The target is 2-amino-4-hydroxy-6-hydroxymethyldihydropteridine pyrophosphokinase from Bacteroidota.

Target sequence: MNKVYLLLGTNLGEKENNIDKACEGIENEIGLIYDLSPIYETEPHGFKHESNFLNRVVCIRTCFSADEVLEKILAIELKMGRTRTGGDYQARVIDIDILFFGDQIIEKPGLIVPHPRLQDRKFVLIPLNEIASDLIHPTLKKSVSELLEKCYDEGMVKKYQSTKE

Starting minibinder sequence: NREEEENRRALQEFLLQLAAQAGGRETLPREPLERWMEERGMSPEGRAEAREEFDEFAELYREVLRR

Modelled complex:
Amino acid sequence: MNKVYLLLGTNLGEKENNIDKACEGIENEIGLIYDLSPIYETEPHGFKHESNFLNRVVCIRTCFSADEVLEKILAIELKMGRTRTGGDYQARVIDIDILFFGDQIIEKPGLIVPHPRLQDRKFVLIPLNEIASDLIHPTLKKSVSELLEKCYDEGMVKKYQSTKE
Amino acid sequence: NREEEENRRALQEFLLQLAAQAGGRETLPREPLERWMEERGMSPEGRAEAREEFDEFAELYREVLRR
């Protein structure tokens, strides 16, 4: 089975529920979730805001190819729909990105693996480091922890405190 | 070939549905797999491969439940 790392992100609606529903969709359609990071909140201006992102990284195992996983991701995103905010009909409720697909390197339209910008984004590297710190980037030849250490990113990223009871 | 790839995709979808229907039980039933393979008219070689994949998936499924 392929070992795949996915990034979940949401900044609209019931964010914790969106993350939970995306995890259910992934397990139903793509593969069993083997490991999960904590949820992290991104505060782009250093203060709480209702439009702040929540992110979580999950590790799955699947017999699907990277192309098939992308197809399933897009179907999950579409099924979860969009919210209508101020007439904006196309804002997505959830984003699901492929970070790594085993040690594969894929470069084609619409599918670039490992994710081309993960090394520049603390909102990716921080949750990913929680569950995959020793994972070696197949192109950059650095561990996730090394990538995080050298990452320049001004955004504030902190663990999210769940409000569910 | 394309038929083998389609069988692999269909098997993965079937196994995920089986896990979802298990309701947290640790043992995945094998009888539904045998019926699924028969209904698809799979070759003896294809069935052997599917049983091996089922065993790997069932082990992963138990590992996930224990976390």

Every structure and every effect on binding described here comes from computation, not from experiment.

What happens to predicted binding if the binder takes A20→K, Y61→M and E63→R together? It gets weaker than that of the parent, the best design so far. In the parent, A20 on helix 1 only grazes target N28, while Y61 and E63 on helix 3 rest against target L32 and Y34. The variant cannot be placed reliably on the target, so no single mutation can be blamed. The starting design remains the parent.

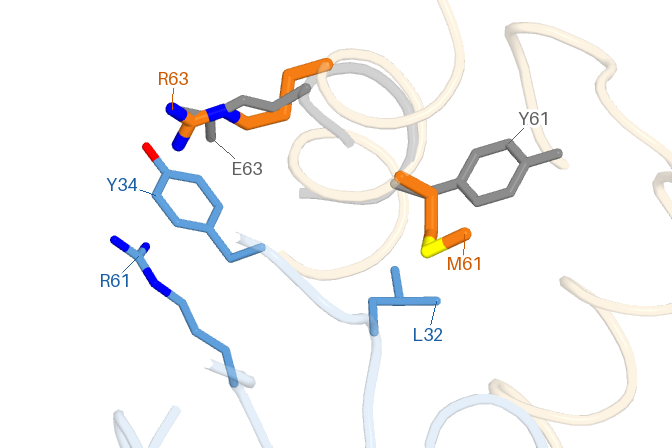
Binder E63→R and Y61→M on the parent's pose near target L32, Y34 and R61, with old side chains gray, new ones orange and target residues blue. Only one of the repeated predictions is pictured each time, with dashes for its possible hydrogen bonds; a bond that most other predictions lack is treated as absent in the text.

Is V64→R in helix 3 predicted to be favourable or unfavourable for binding? Neither; it looks neutral. Valine touches target L32, whereas arginine reaches target E27 and forms a salt bridge. Binder Q12 gains hydrogen bonds to the backbone of target I30 and C63, but binder E63 loses touch with target Y34. The gains and losses may cancel, and the mutation is not kept.

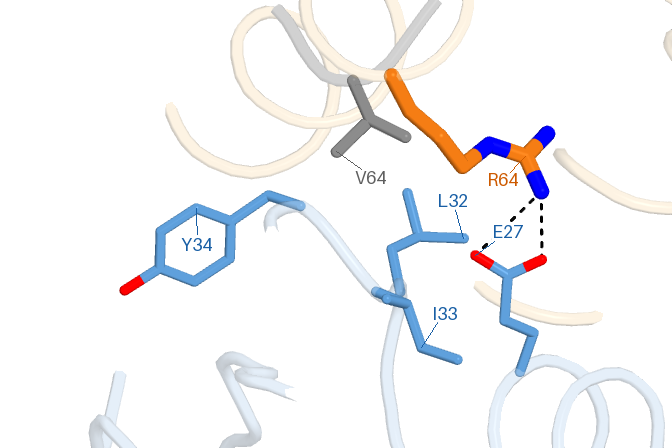
Binder V64→R beside target E27, L32, I33 and Y34.

True or false: relative to the parent, L16→F, F57→Q and R67→Q together are predicted to favour binding? False; they are expected to disfavour it. Binder L16 lies against target E29, I30 and G31, F57 covers target M1 and L32, and the loop residue R67 meets target Y34. Three contact sites change at once and no trustworthy pose emerges, so the cause stays open. The parent stands.

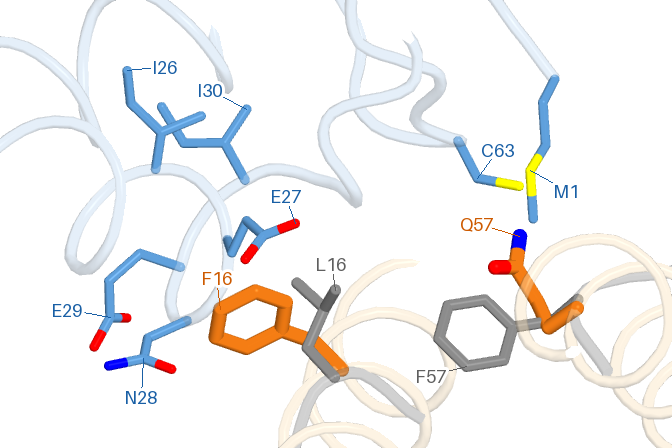
Binder L16→F and F57→Q on the parent's pose near target M1, E29 and I30.

Is the variant with Y61→W, E63→Q and V64→W predicted to bind more tightly than the parent? No, less tightly. Binder Y61 and V64 both lean on target L32, and E63 on target Y34. Two tryptophans might crowd this stretch of target strand, though the variant's placement is too uncertain to show it. None is kept.

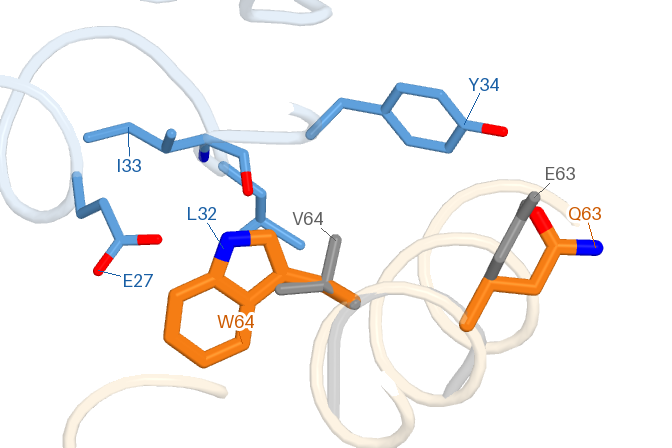
Binder V64→W and E63→Q on the parent's pose near target L32, I33 and Y34.

What is the predicted verdict on E13→F in helix 1: tighter, looser or the same binding? Looser. The glutamate sits against target F64 and forms a salt bridge with target K72. Phenylalanine could in principle pair with that aromatic ring, but it gives up the charge, which may explain why the model finds no convincing fit. E13 stays.

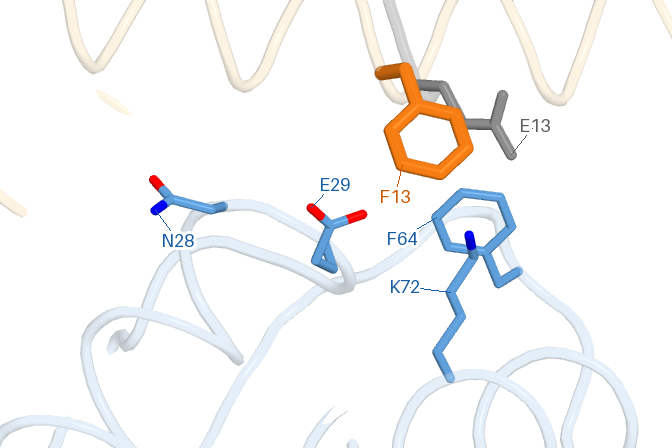
Binder E13→F near target E29, F64 and K72.

What verdict would you give L16→S for binding the target? Unfavourable; predicted binding goes down. The leucine covers target E29, I30 and G31, where a helix ends. Small, polar serine probably leaves that surface uncovered, although its position cannot be modelled with confidence. L16 stays.

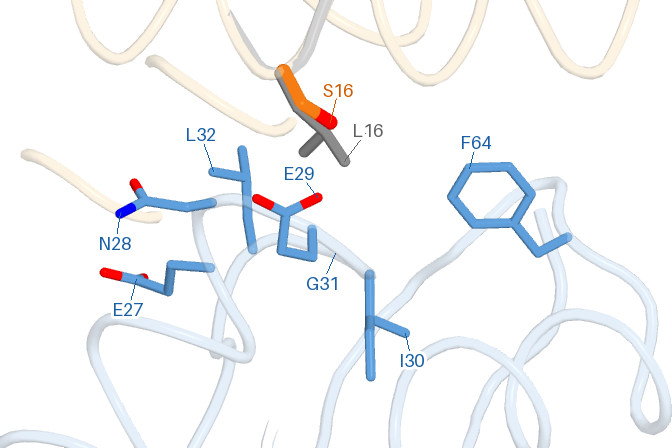
Binder L16→S on the parent's pose near target E29, I30 and G31.

What happens to predicted binding with Q12→I in helix 1? It weakens. Glutamine lies along target C63 and F64, with an amide that can hydrogen-bond to exposed backbone, as the V64→R trial shows. Isoleucine is shorter, branched and unable to make such bonds, a plausible reason why the variant has no dependable pose. Q12 stays.

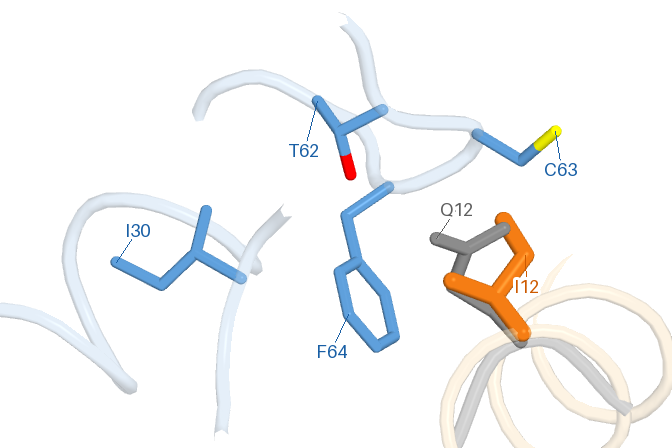
Binder Q12→I on the parent's pose near target I30, T62, C63 and F64.

Is L16→Y expected to be favourable or unfavourable for binding? Unfavourable. Leucine's fit against target E29, I30 and G31 gives way to an uncertain placement. Since both small serine and large tyrosine do worse, this site appears to prefer a medium-sized aliphatic side chain. The parent is unchanged.

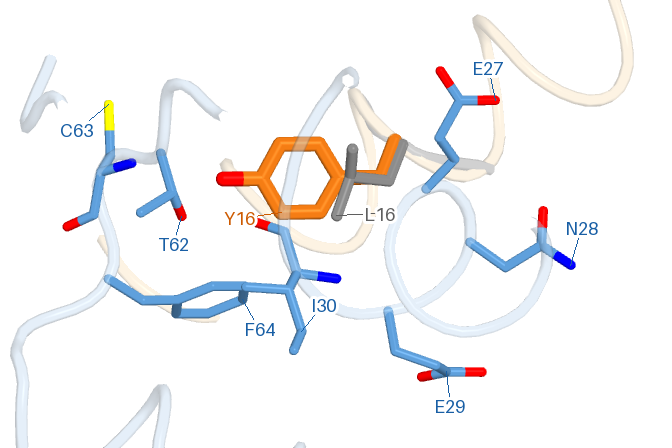
Binder L16→Y on the parent's pose near target N28, E29, I30 and F64.

True or false: R9→W, F57→W and L60→I together are predicted to favour binding? False; they are expected to weaken it. In the parent, R9 forms a salt bridge with target E68, F57 contacts target M1 and L32, and L60 nestles among target L32, Y34 and R61. Added bulk or altered branching could be responsible, but no reliable structure separates the possibilities. All three are dropped.

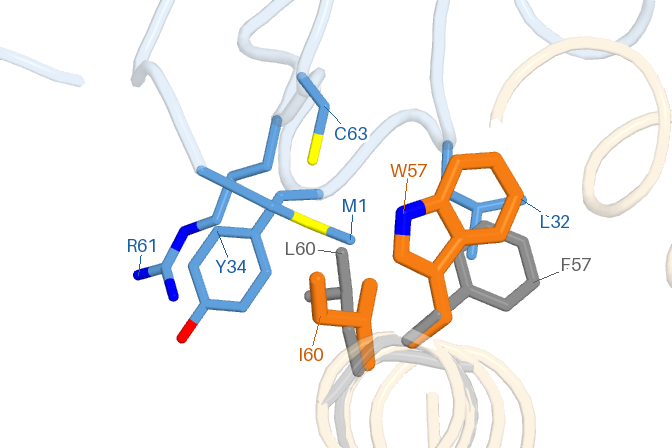
Binder L60→I and F57→W on the parent's pose near target M1, L32, Y34 and R61.

Is the L60→Q variant predicted to bind more tightly than the parent? No, less tightly. This helix 3 leucine meets the target strands at L32, Y34 and R61, which all offer nonpolar surface. A polar amide probably suits that patch poorly, and the model cannot settle on a pose. L60 stays.

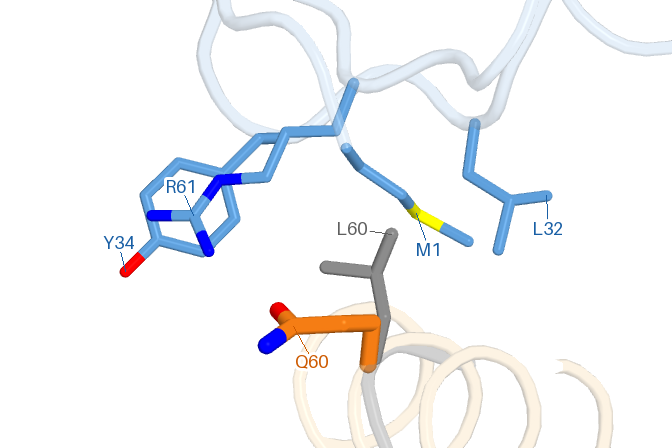
Binder L60→Q on the parent's pose near target L32, Y34 and R61.

Does R9→I in helix 1 give tighter, looser or the same predicted binding? Tighter. Isoleucine gives up the salt bridge to target E68 but still rests against that residue. Binder Q12 gains a hydrogen bond to the backbone of target C63, and target M1 is now touched by binder E56 instead of F57. The bridge may be dispensable because binder R8 also pairs with target E68. This variant becomes the parent.

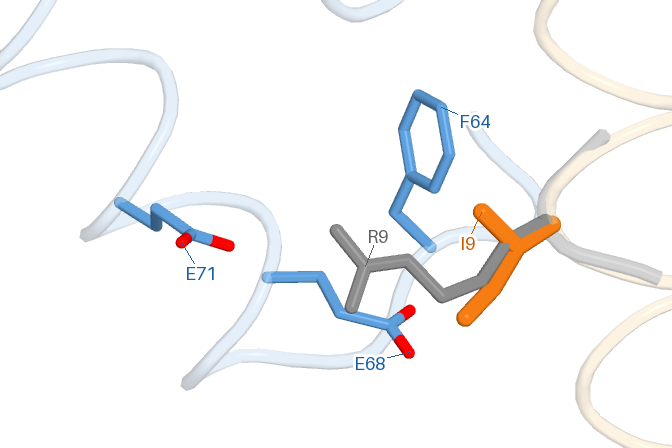
Binder R9→I beside target F64, E68 and E71.

What verdict would you give R8→Q, E13→D and Y61→W together? Unfavourable; predicted binding falls. Binder R8 hydrogen-bonds to the backbone of target C63 and pairs with target E68, E13 meets target F64 and K72, and Y61 touches target L32. Neutralising one charge and shortening another could undo both salt bridges, but the pose is uncertain and no mutation is isolated. None is carried forward.

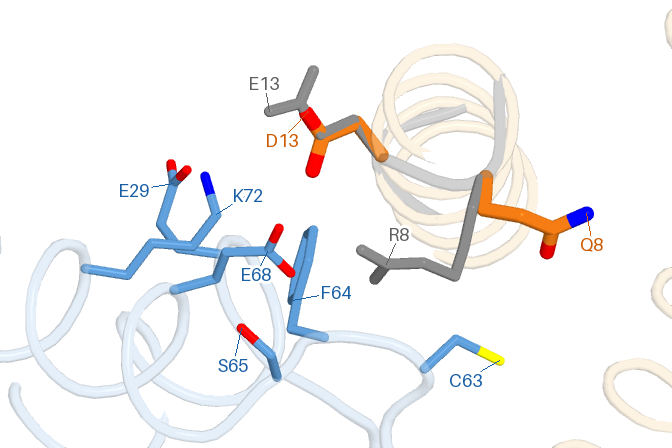
Binder R8→Q and E13→D on the parent's pose near target C63, F64, E68 and K72.

What happens to predicted binding with V64→M? It gets weaker. Valine contacts target L32, while the methionine variant has no secure placement. Length alone is an unlikely cause, since arginine is tolerated here in an earlier trial; perhaps a long side chain needs a charge to pair with target E27. The parent keeps V64.

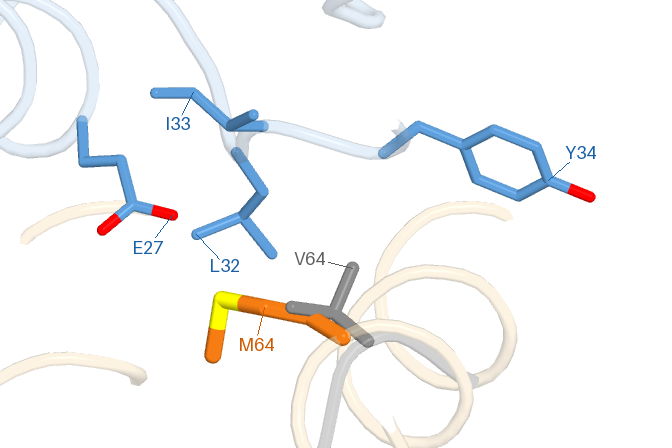
Binder V64→M near target E27, L32, I33 and Y34.

Is A19→K in helix 1 predicted to be favourable or unfavourable for binding? Favourable. Alanine makes no lasting contact, but lysine forms a salt bridge with target E27 and lies against target L32, suiting both its charged tip and its hydrocarbon stem. Helix 3 adjusts too: binder E56 pairs with target R61, F57 moves from target L32 to M1, and L60 loses touch with both of those. K19 joins the parent.

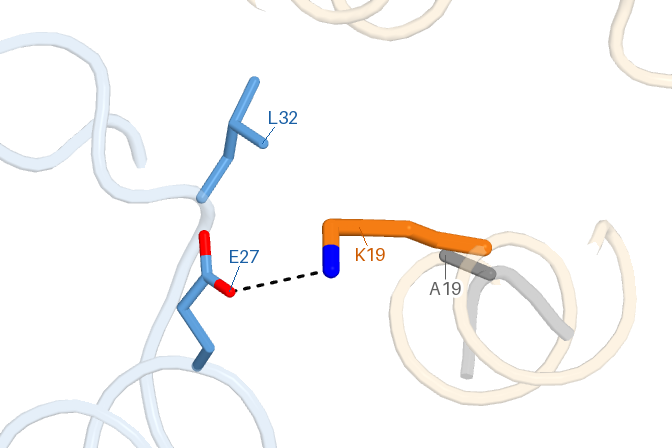
Binder A19→K beside target E27 and L32.

True or false: E53→N, F57→L and V64→R together are predicted to favour binding? True, by a large margin. All three sit on helix 3. Where E53 only touches target C63, asparagine also contacts target M1 and hydrogen-bonds to its backbone. L57 reaches both target M1 and L32, while F57 reaches only M1. R64 trades valine's contact with target Y34 for a salt bridge to target E27 and a hydrogen bond to the backbone of target I33, still touching L32.

Elsewhere, binder L16 adds target N28 and F64, and K19 bonds to the backbone of target E27, though binder Y61 leaves target L32. V64→R alone looks neutral in an earlier parent, so the credit belongs to the combination in this setting. All three are carried forward.

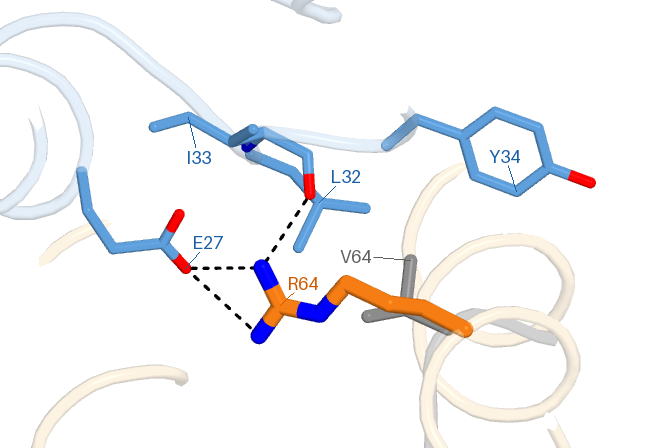
Binder V64→R with target E27, L32, I33 and Y34.

Is the R67→H variant predicted to bind more tightly than the parent? No, less tightly. From the binder's terminal loop, arginine lies against target Y34, hydrogen-bonds to its backbone and forms a salt bridge with target D35. Histidine holds no consistent contact, probably because it is shorter and mostly uncharged. R67 stays.

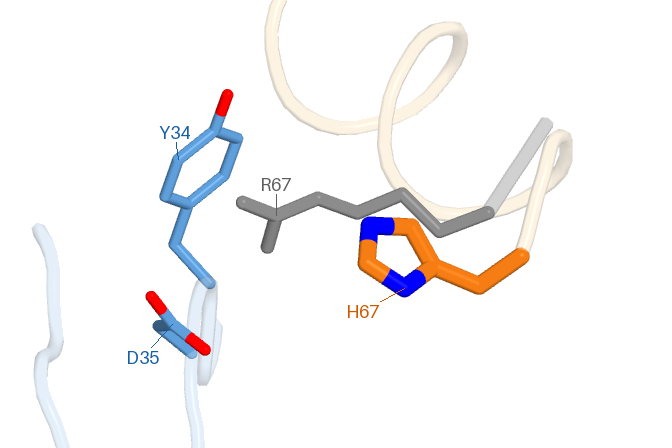
Binder R67→H near target Y34 and D35.

Do R8→S, N53→R and E56→Q together give tighter, looser or the same predicted binding? Much looser. In the parent, R8 grips target C63 and E68, N53 and E56 both hydrogen-bond to the backbone of target M1, and E56 pairs with target R61. The mutations remove the charges behind two salt bridges and put a long cation near the target's amino terminus. No credible pose remains to apportion the loss, and the parent is retained.

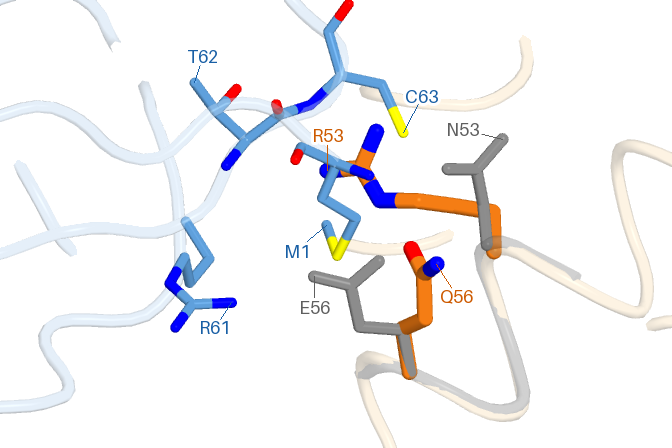
Binder E56→Q and N53→R on the parent's pose near target M1, R61 and C63.

What verdict would you give R8→F in helix 1? Strongly unfavourable; predicted binding drops sharply. Arginine rests on target C63, hydrogen-bonds to its backbone and forms a salt bridge with target E68. Phenylalanine can supply neither polar interaction, which likely explains why the variant cannot be confidently placed. R8 stays.

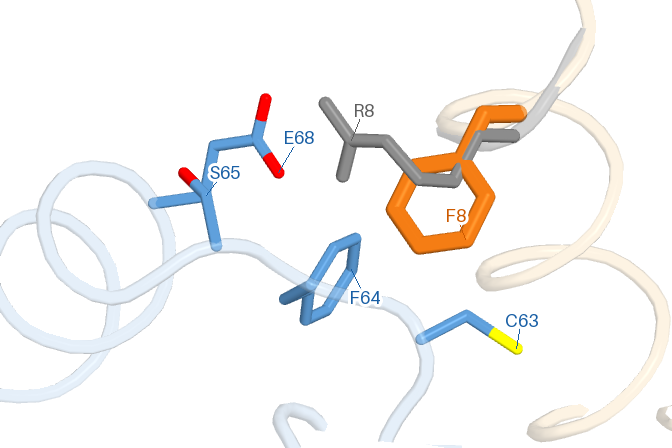
Binder R8→F on the parent's pose near target C63, F64, S65 and E68.

The best design overall carries R9→I, A19→K, E53→N, F57→L and V64→R. It is predicted to bind far better than the starting design, with a confidently modelled interface.

Final sequence: NREEEENRIALQEFLLQLKAQAGGRETLPREPLERWMEERGMSPEGRAEARENFDELAELYRERLRR

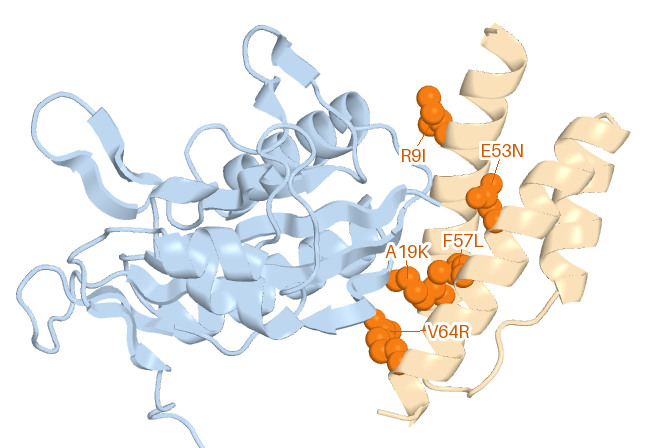
The final complex, with the target pale blue, the binder pale orange and side chains that differ from the start as orange spheres.

The predictions favour a binder with a nonpolar centre and well-placed polar groups around it. On helix 1, they favour arginine at 8 for target C63 and E68, isoleucine over arginine at 9, and glutamine at 12 to hydrogen-bond with target I30, T62 and C63. Glutamate suits position 13 beside target F64, leucine at 16 covers target N28 to G31, and lysine at 19 reaches target E27 and L32.

On helix 3, the models favour leucine at 60 against target Y34 and R61. They also favour N53, L57 and R64 as a set, spanning target M1, L32 and E27. Binder E56 pairs with target R61, though it is never tested alone, and arginine at 67 holds target Y34 and D35.

The predictions argue against phenylalanine at 8 or 13, isoleucine at 12, serine or tyrosine at 16, glutamine at 60, methionine at 64 and histidine at 67. No trial that introduces an aromatic ring improves predicted binding, and a salt bridge is no guarantee of a gain, as positions 9 and 64 show.